# Mutational analysis of a minibinder against a bacterial SMI1/KNR4 family protein

The starting design is a 64-residue minibinder that lays two helices against a bacterial protein of the SMI1/KNR4 (SUKH-1) family. All structures and outcomes here are computational predictions of binding, with nothing measured experimentally.

Target sequence: MLDIKFIQFLDKKFDKVLPKYTEEYNSKFNELGFNKINSDFVEFWSKYNDEIKGKLGILYPFAYEIRDFDKSLTKILRKQLNLPIQYYSLFNFENEDFLFYDKDIDNVIFIKSNNIQKFLIDNYCDKKWDTFKDFLEYHLNYKK

Starting design: MDKEAMLEMLKIRLEYIMHDLRAFSEDYKKDPDSEETFEKFREVRRESKIFLREFKVFVKSMEE

Folding the sequences together gives this model.
Amino acid sequence: MLDIKFIQFLDKKFDKVLPKYTEEYNSKFNELGFNKINSDFVEFWSKYNDEIKGKLGILYPFAYEIRDFDKSLTKILRKQLNLPIQYYSLFNFENEDFLFYDKDIDNVIFIKSNNIQKFLIDNYCDKKWDTFKDFLEYHLNYKK
Amino acid sequence: MDKEAMLEMLKIRLEYIMHDLRAFSEDYKKDPDSEETFEKFREVRRESKIFLREFKVFVKSMEE
Repeated sequence: MLDIKFIQFLDKKFDKVLPKYTEEYNSKFNELGFNKINSDFVEFWSKYNDEIKGKLGILYPFAYEIRDFDKSLTKILRKQLNLPIQYYSLFNFENEDFLFYDKDIDNVIFIKSNNIQKFLIDNYCDKKWDTFKDFLEYHLNYKK
Repeated sequence: MDKEAMLEMLKIRLEYIMHDLRAFSEDYKKDPDSEETFEKFREVRRESKIFLREFKVFVKSMEE
């Protein structure tokens, strides 16, 4: 669960979707097997379905990935790169680099385009955040 | 991402834009001032912005 001070910060920066759409997004996350380990990820994206500008540029609204996952960028990357199934893309292809959410452990990883094979083979990444919340705080330049 | 995958994704974006624009048009006819109508407009606007930025990347890739 995101803490109350951070939620207040988000509400000042972003518009929330209508509550009925939040319910629809939560249902879609559940269908895709997102669970309690992903609670901050699900809470954020189900409420703030928007382009999220920050230190790494603009994050792709993840609600579009879950709308029809078979047509998602994540699914295309799985085929193209043999990307392990725990990884979900937070960038669209306007970015040449990669930003992945790891559904299994709730971390986020950034990988420069020229290092993608090192990531796939040797598990290398250019930057890592231990939780999605840590990533958001970094991206949005939030100080506790 | 290769050119074929970019094109596949662009086609998918256009399908969403067309679908959501039709839904917006229907919502607008029923109640142009409702929160639901405005939310659908925001979705179409957002999808269109994403499409345009991705299309620029695709065009550059074809010129290389």

Helix 1 of the binder covers a hydrophobic patch formed by target L73, I76 and F93. Helix 2 runs from target L18 and K20, across Y64 and the acidic pair D50 and E51, to the loop bearing N92, F93 and E94. Each trial mutates the parent sequence, meaning the best design up to that point, and is compared with it. Mutations are always in the binder.

Trial 1. M6W, L10W and R53Q together are predicted to be very harmful. W6 keeps methionine's contact with target F93, but W10 loses the one leucine made. Q53 gives up salt bridges to target E51 and E94 and only grazes I58. The individual effects cannot be separated, and the starting design remains the parent.

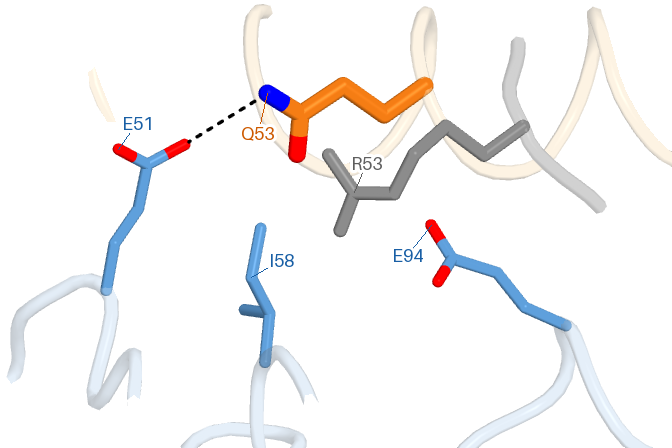
R53Q near target E51, I58 and E94, with the old side chain gray, the new one orange and target residues blue. The close-ups each come from a single predicted structure, whose polar contacts are dashed; some don't hold up in repeat predictions, and the text doesn't count them.

Trial 2. With L10Y, R46F and E47F, the design is far less likely to bind, by the model, and has no reliable placement on the target. In the parent, L10 touches target F93, R46 bonds to target N49, D50 and Y64, and E47 pairs with target R67. Phenylalanine can form neither salt bridges nor these hydrogen bonds, which may contribute.

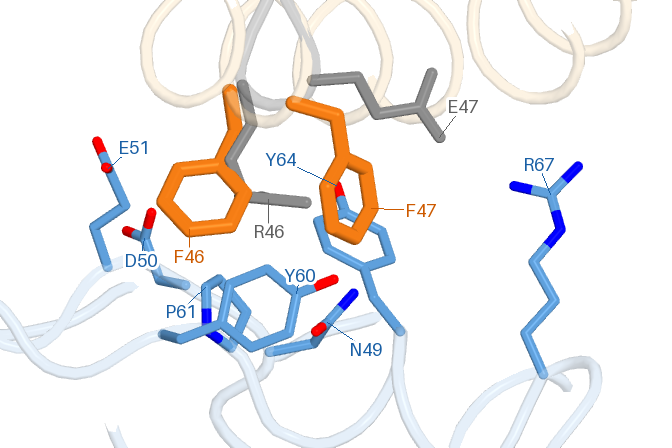
R46F and E47F, overlaid on the parent's pose, near target N49, D50, Y64 and R67.

Trial 3. E54Y is predicted to be strongly harmful. Glutamate in helix 2 hydrogen-bonds to target N92 and lies against F93. Tyrosine touches both and reaches target Y60, but the hydrogen bond disappears, as does binder R13's packing against Y60. The ring may be too bulky for this site.

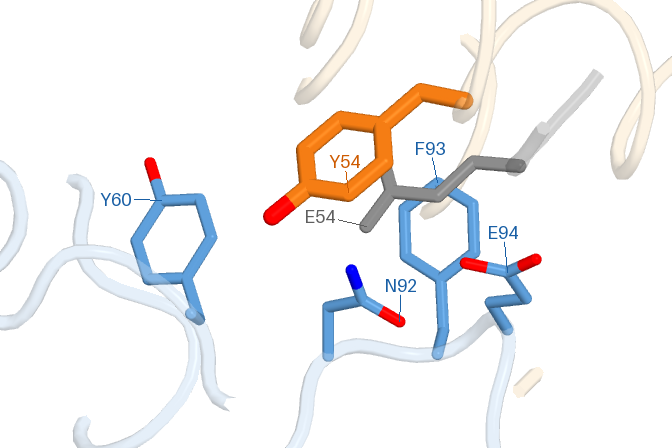
E54Y among target Y60, N92, F93 and E94.

Trial 4. E39G is predicted to be harmless, though no improvement, so the parent stays. Glycine drops the contacts with target L18 and Y21, while binder E43 gains a hydrogen bond to target Y64. Glutamate apparently contributes little on this largely nonpolar surface.

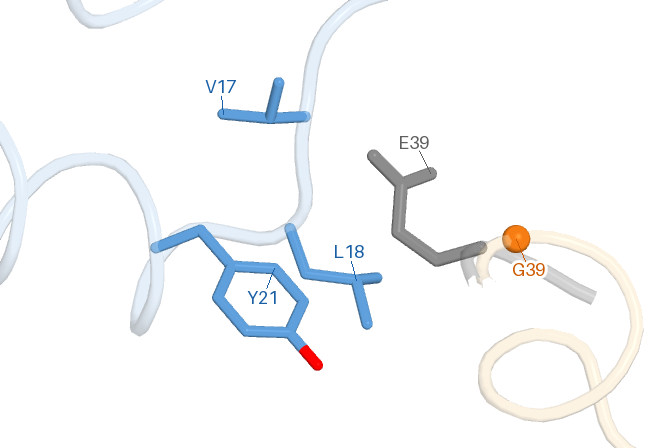
E39G beside target V17, L18 and Y21.

Trial 5. The combination of M9F, E36D and R46E is less likely to bind, by the model. F9 retains contact with target L73, I76 and F93, and D36 retains the salt bridge to target K20. E46, however, replaces arginine's bonding network with a negative charge beside target D50 and E51. Repulsion is a plausible cause, though it is not tested alone.

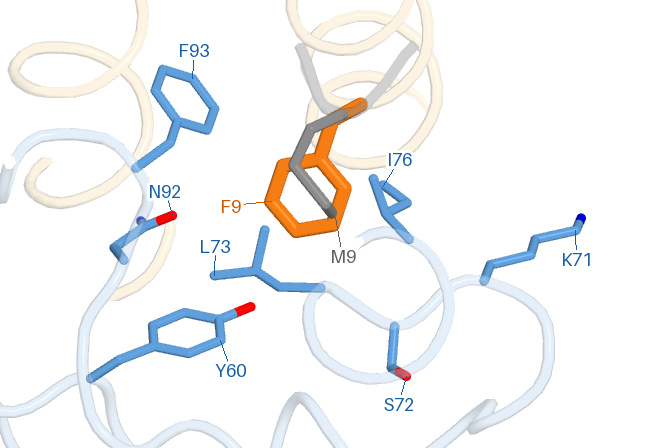
M9F near target L73, I76 and F93.

Trial 6. E47Y leaves predicted binding about the same and is not retained. Tyrosine rests against target Y64, as glutamate does, but cannot form the salt bridge to target R67. That bridge appears dispensable when an aromatic ring takes its place.

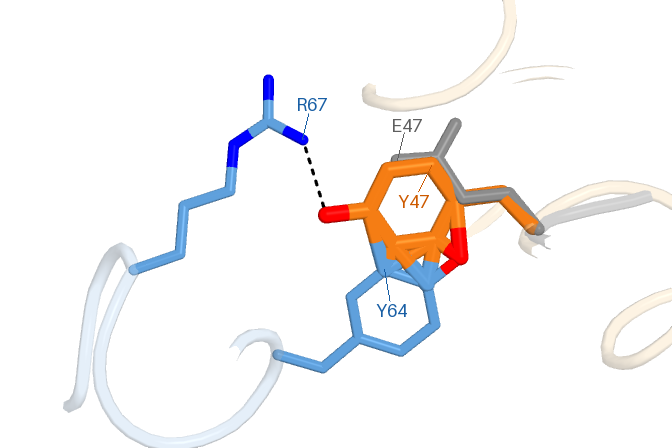
E47Y beside target Y64 and R67.

Trial 7. The charge reversal R53E is predicted to be harmless, without displacing the parent. The salt bridges to target E51 and E94 vanish, while contact with E94 persists. New hydrogen bonds, from binder R13 to target N92 and from binder E39 to target N49, may compensate.

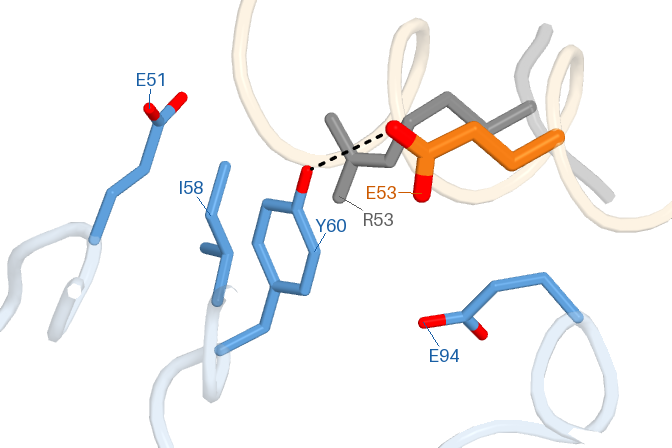
R53E near target E51, I58, Y60 and E94.

Trial 8. M9S makes little predicted difference and is set aside. The small, polar serine loses target L73 and I76 but still meets F93. Nearby, binder M1 shifts from target L73 to L77 and the backbone of binder D2 bonds to target Q80, possibly offsetting the loss.

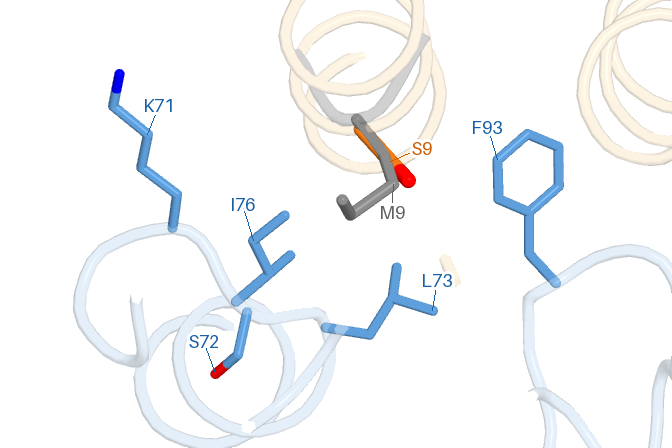
M9S near target L73, I76 and F93.

Trial 9. E54V makes the design much less likely to bind, by the model. Valine touches only target F93, abandoning N92, and binder R46 loses its salt bridge to target D50. A short side chain that branches next to the backbone may fit this loop poorly.

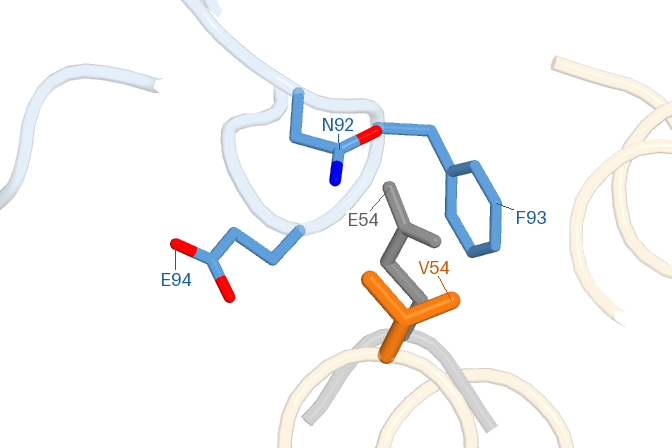
E54V facing target N92, F93 and E94.

Trial 10. E54L is predicted to be helpful, and this variant becomes the parent sequence. Leucine gives up the hydrogen bond to target N92 but nestles against N92, F93 and E94. It branches farther from the backbone than valine and is smaller than tyrosine, so shape may explain its advantage. Binder D2 also gains a hydrogen bond to target Q80, and binder R13 moves from target Y60 to Y64.

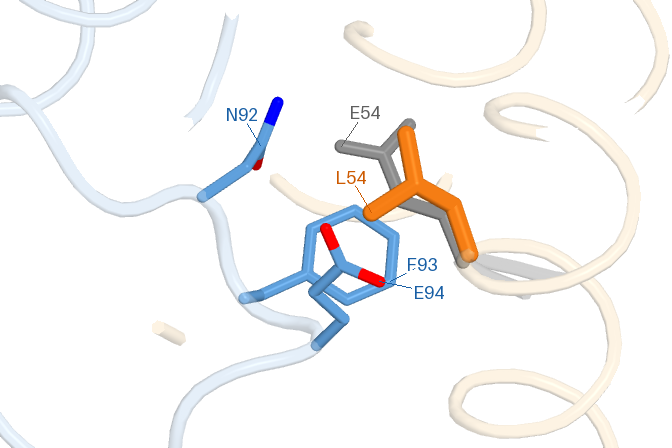
E54L against target N92, F93 and E94.

Trial 11. A large predicted loss follows R42W, K49L and L54F. W42 forfeits the salt bridge to target D15, and L49 loses lysine's marginal contact with target E51. F54 trades target E94 for Y60, making the same contacts as tyrosine in trial 3. This again suggests that a ring fits badly there, although the other mutations may share responsibility.

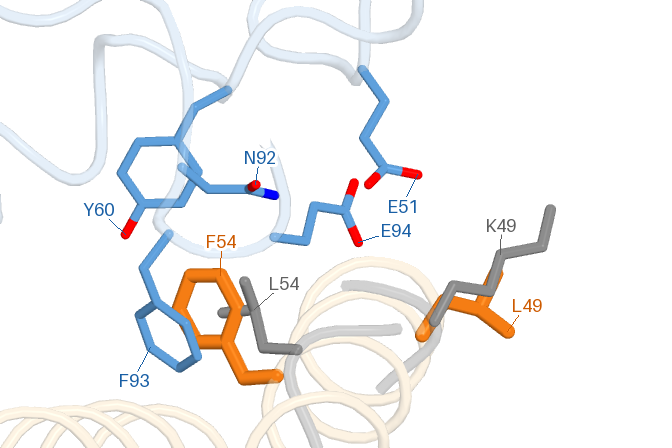
L54F and K49L near target E51, Y60, N92, F93 and E94.

Trial 12. E47V is predicted to be very harmful. Valine keeps contact with target Y64 and loses the salt bridge to R67, but so did the tolerated tyrosine on the earlier parent. The lost bridge is therefore an incomplete explanation. Valine may cover Y64 less well or suit the helix poorly.

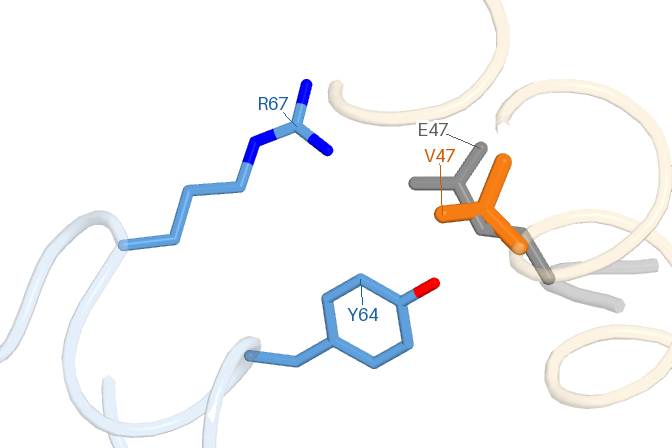
E47V beside target Y64 and R67.

Trial 13. S61A is neutral in the prediction, and the parent is unchanged. Neither serine nor alanine at this site, late in helix 2, makes lasting contact with the target.

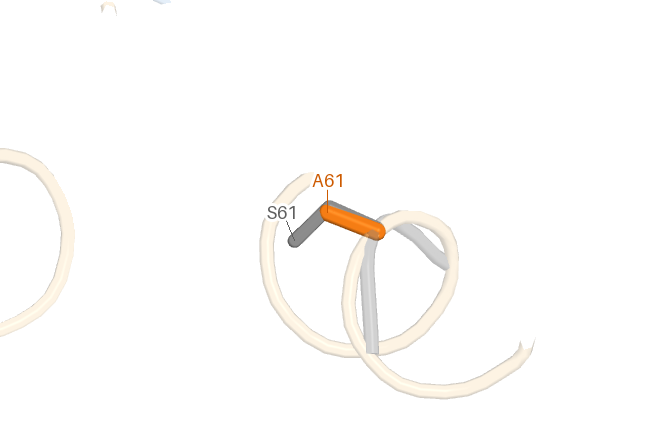
S61A, with no target residue close enough to be drawn.

Trial 14. E36Q, R53Y and L54I leave the design far less likely to bind, by the model, which cannot settle on a bound arrangement. In the parent, E36 only skims target L18 and K20, R53 pairs with target E51 and E94, and L54 sits against the N92 loop. Isoleucine branches next to the backbone, like valine in trial 9, but its effect is not isolated.

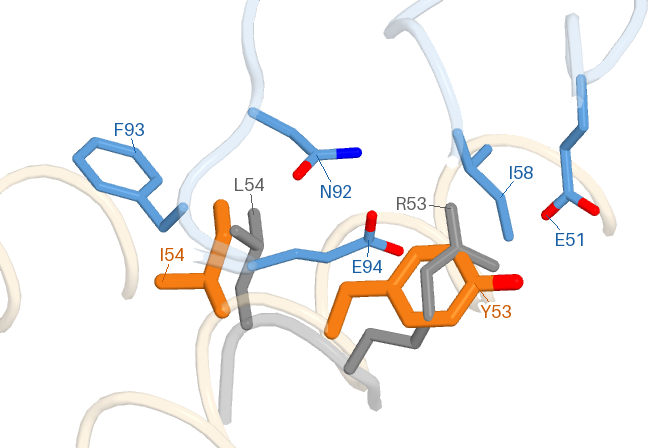
R53Y and L54I with target E51, I58, N92, F93 and E94.

Trial 15. I12Q is predicted to be harmful. Both side chains reach from helix 1 to target K71, but isoleucine may better suit that lysine's hydrocarbon stem. Binder D2, E8 and H19 also lose contacts with target Q80, I76 and R67, respectively, suggesting a less favorable seating of the helix.

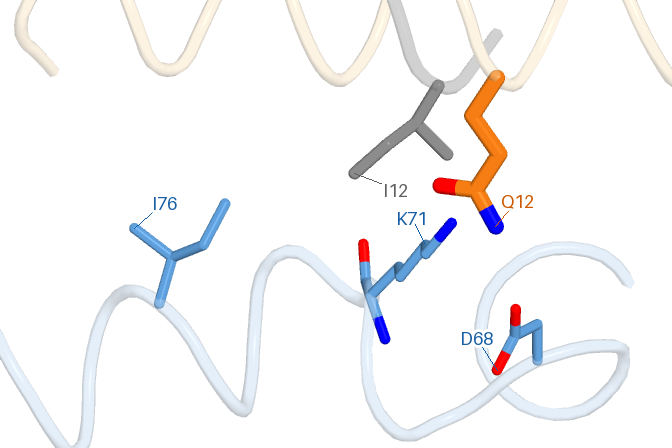
I12Q near target D68, K71 and I76.

Trial 16. F58Y is predicted to be harmless but brings no gain, and is not kept. Either ring in helix 2 only brushes target F93, and the added hydroxyl finds no partner on the target.

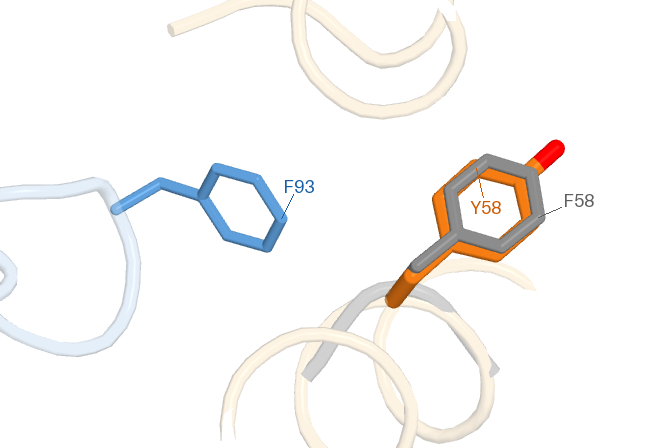
F58Y beside target F93.

Trial 17. With A5L, binding is less likely, by the model. Alanine lies at the fringe of target I76 and Q80, whereas leucine presses against I76. Binder E8 loses its own contact with I76, and binder D2 its hydrogen bond to Q80. The extra bulk may displace the start of helix 1.

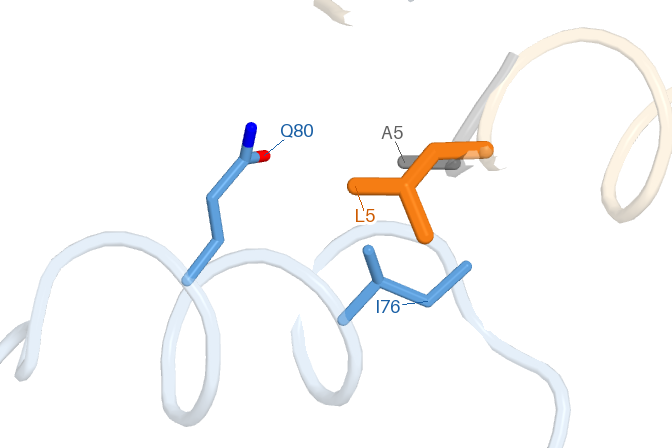
A5L near target I76 and Q80.

Trial 18. D2T, M9A and E26D are predicted to be harmful together. T2 loses the hydrogen bond to target Q80, and A9 keeps target F93 but no longer reaches L73 or I76. Position 26 stays clear of the target. Because serine was tolerated at position 9 on the earlier parent, the smaller side chain there cannot simply be assumed to cause the decline.

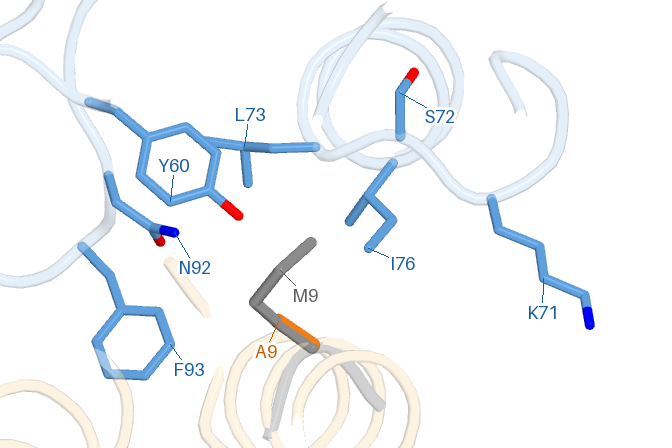
M9A near target L73, I76 and F93.

Trial 19. M9I, E39Y and L54E together are predicted to be helpful, and all three are carried forward. I9 preserves the contacts with target L73, I76 and F93. Y39 adds target V17 to the existing L18 and Y21 contacts and hydrogen-bonds to target N49, a good match for a ring with a polar tip. E54 restores the original residue and its hydrogen bond to target N92. Y39 shows the clearest gain in contacts, but no variant separates the three contributions.

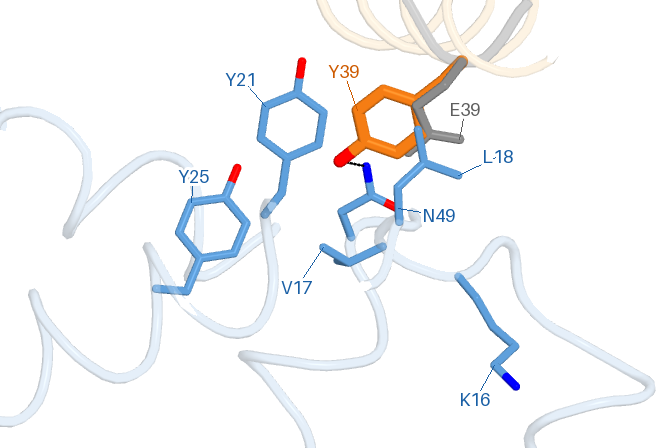
E39Y among target V17, L18, Y21 and N49.

The design from trial 19 is the best overall. It differs from the start only by M9I and E39Y, has a confidently modelled interface and is more likely to bind, by the model.

Final design: MDKEAMLEILKIRLEYIMHDLRAFSEDYKKDPDSEETFYKFREVRRESKIFLREFKVFVKSMEE

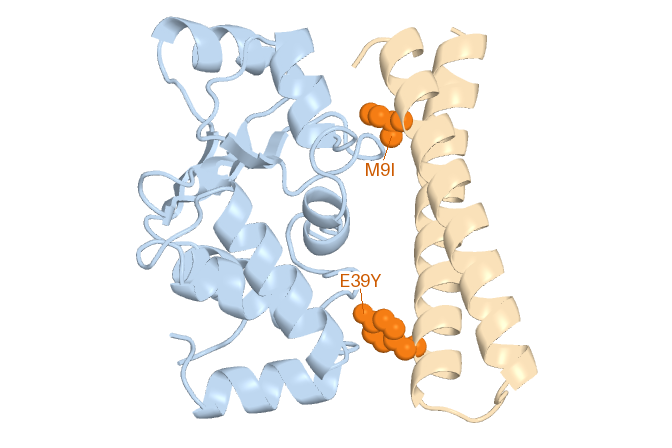
The final complex, with the target pale blue, the binder pale orange and side chains that differ from the start as orange spheres.

The predictions favor a binder that covers the target's hydrophobic patches and complements the charges between them. On helix 1, nonpolar residues at positions 1, 6, 9 and 10 cover the patch around target F93, although position 9 tolerates serine. Isoleucine is favored over glutamine at 12, against target K71, and alanine over leucine at 5, beside target I76.

On helix 2, the best design places tyrosine at 39, against target V17, L18 and Y21, and keeps arginine at 46, bonded to target D15, N49, D50 and Y64. Every variant replacing that arginine fares worse, though always alongside other mutations. I50 lies against target Y60, P61 and Y64 and is never varied. Position 47 accepts glutamate or tyrosine against target Y64, and position 54 favors leucine or glutamate against target N92 and F93. Positions 58 and 61 tolerate conservative changes, and 53 even accepts a charge reversal. The predictions argue against valine at 47 or 54, an aromatic ring at 54 and, less certainly, a negative charge at 46 beside target D50 and E51.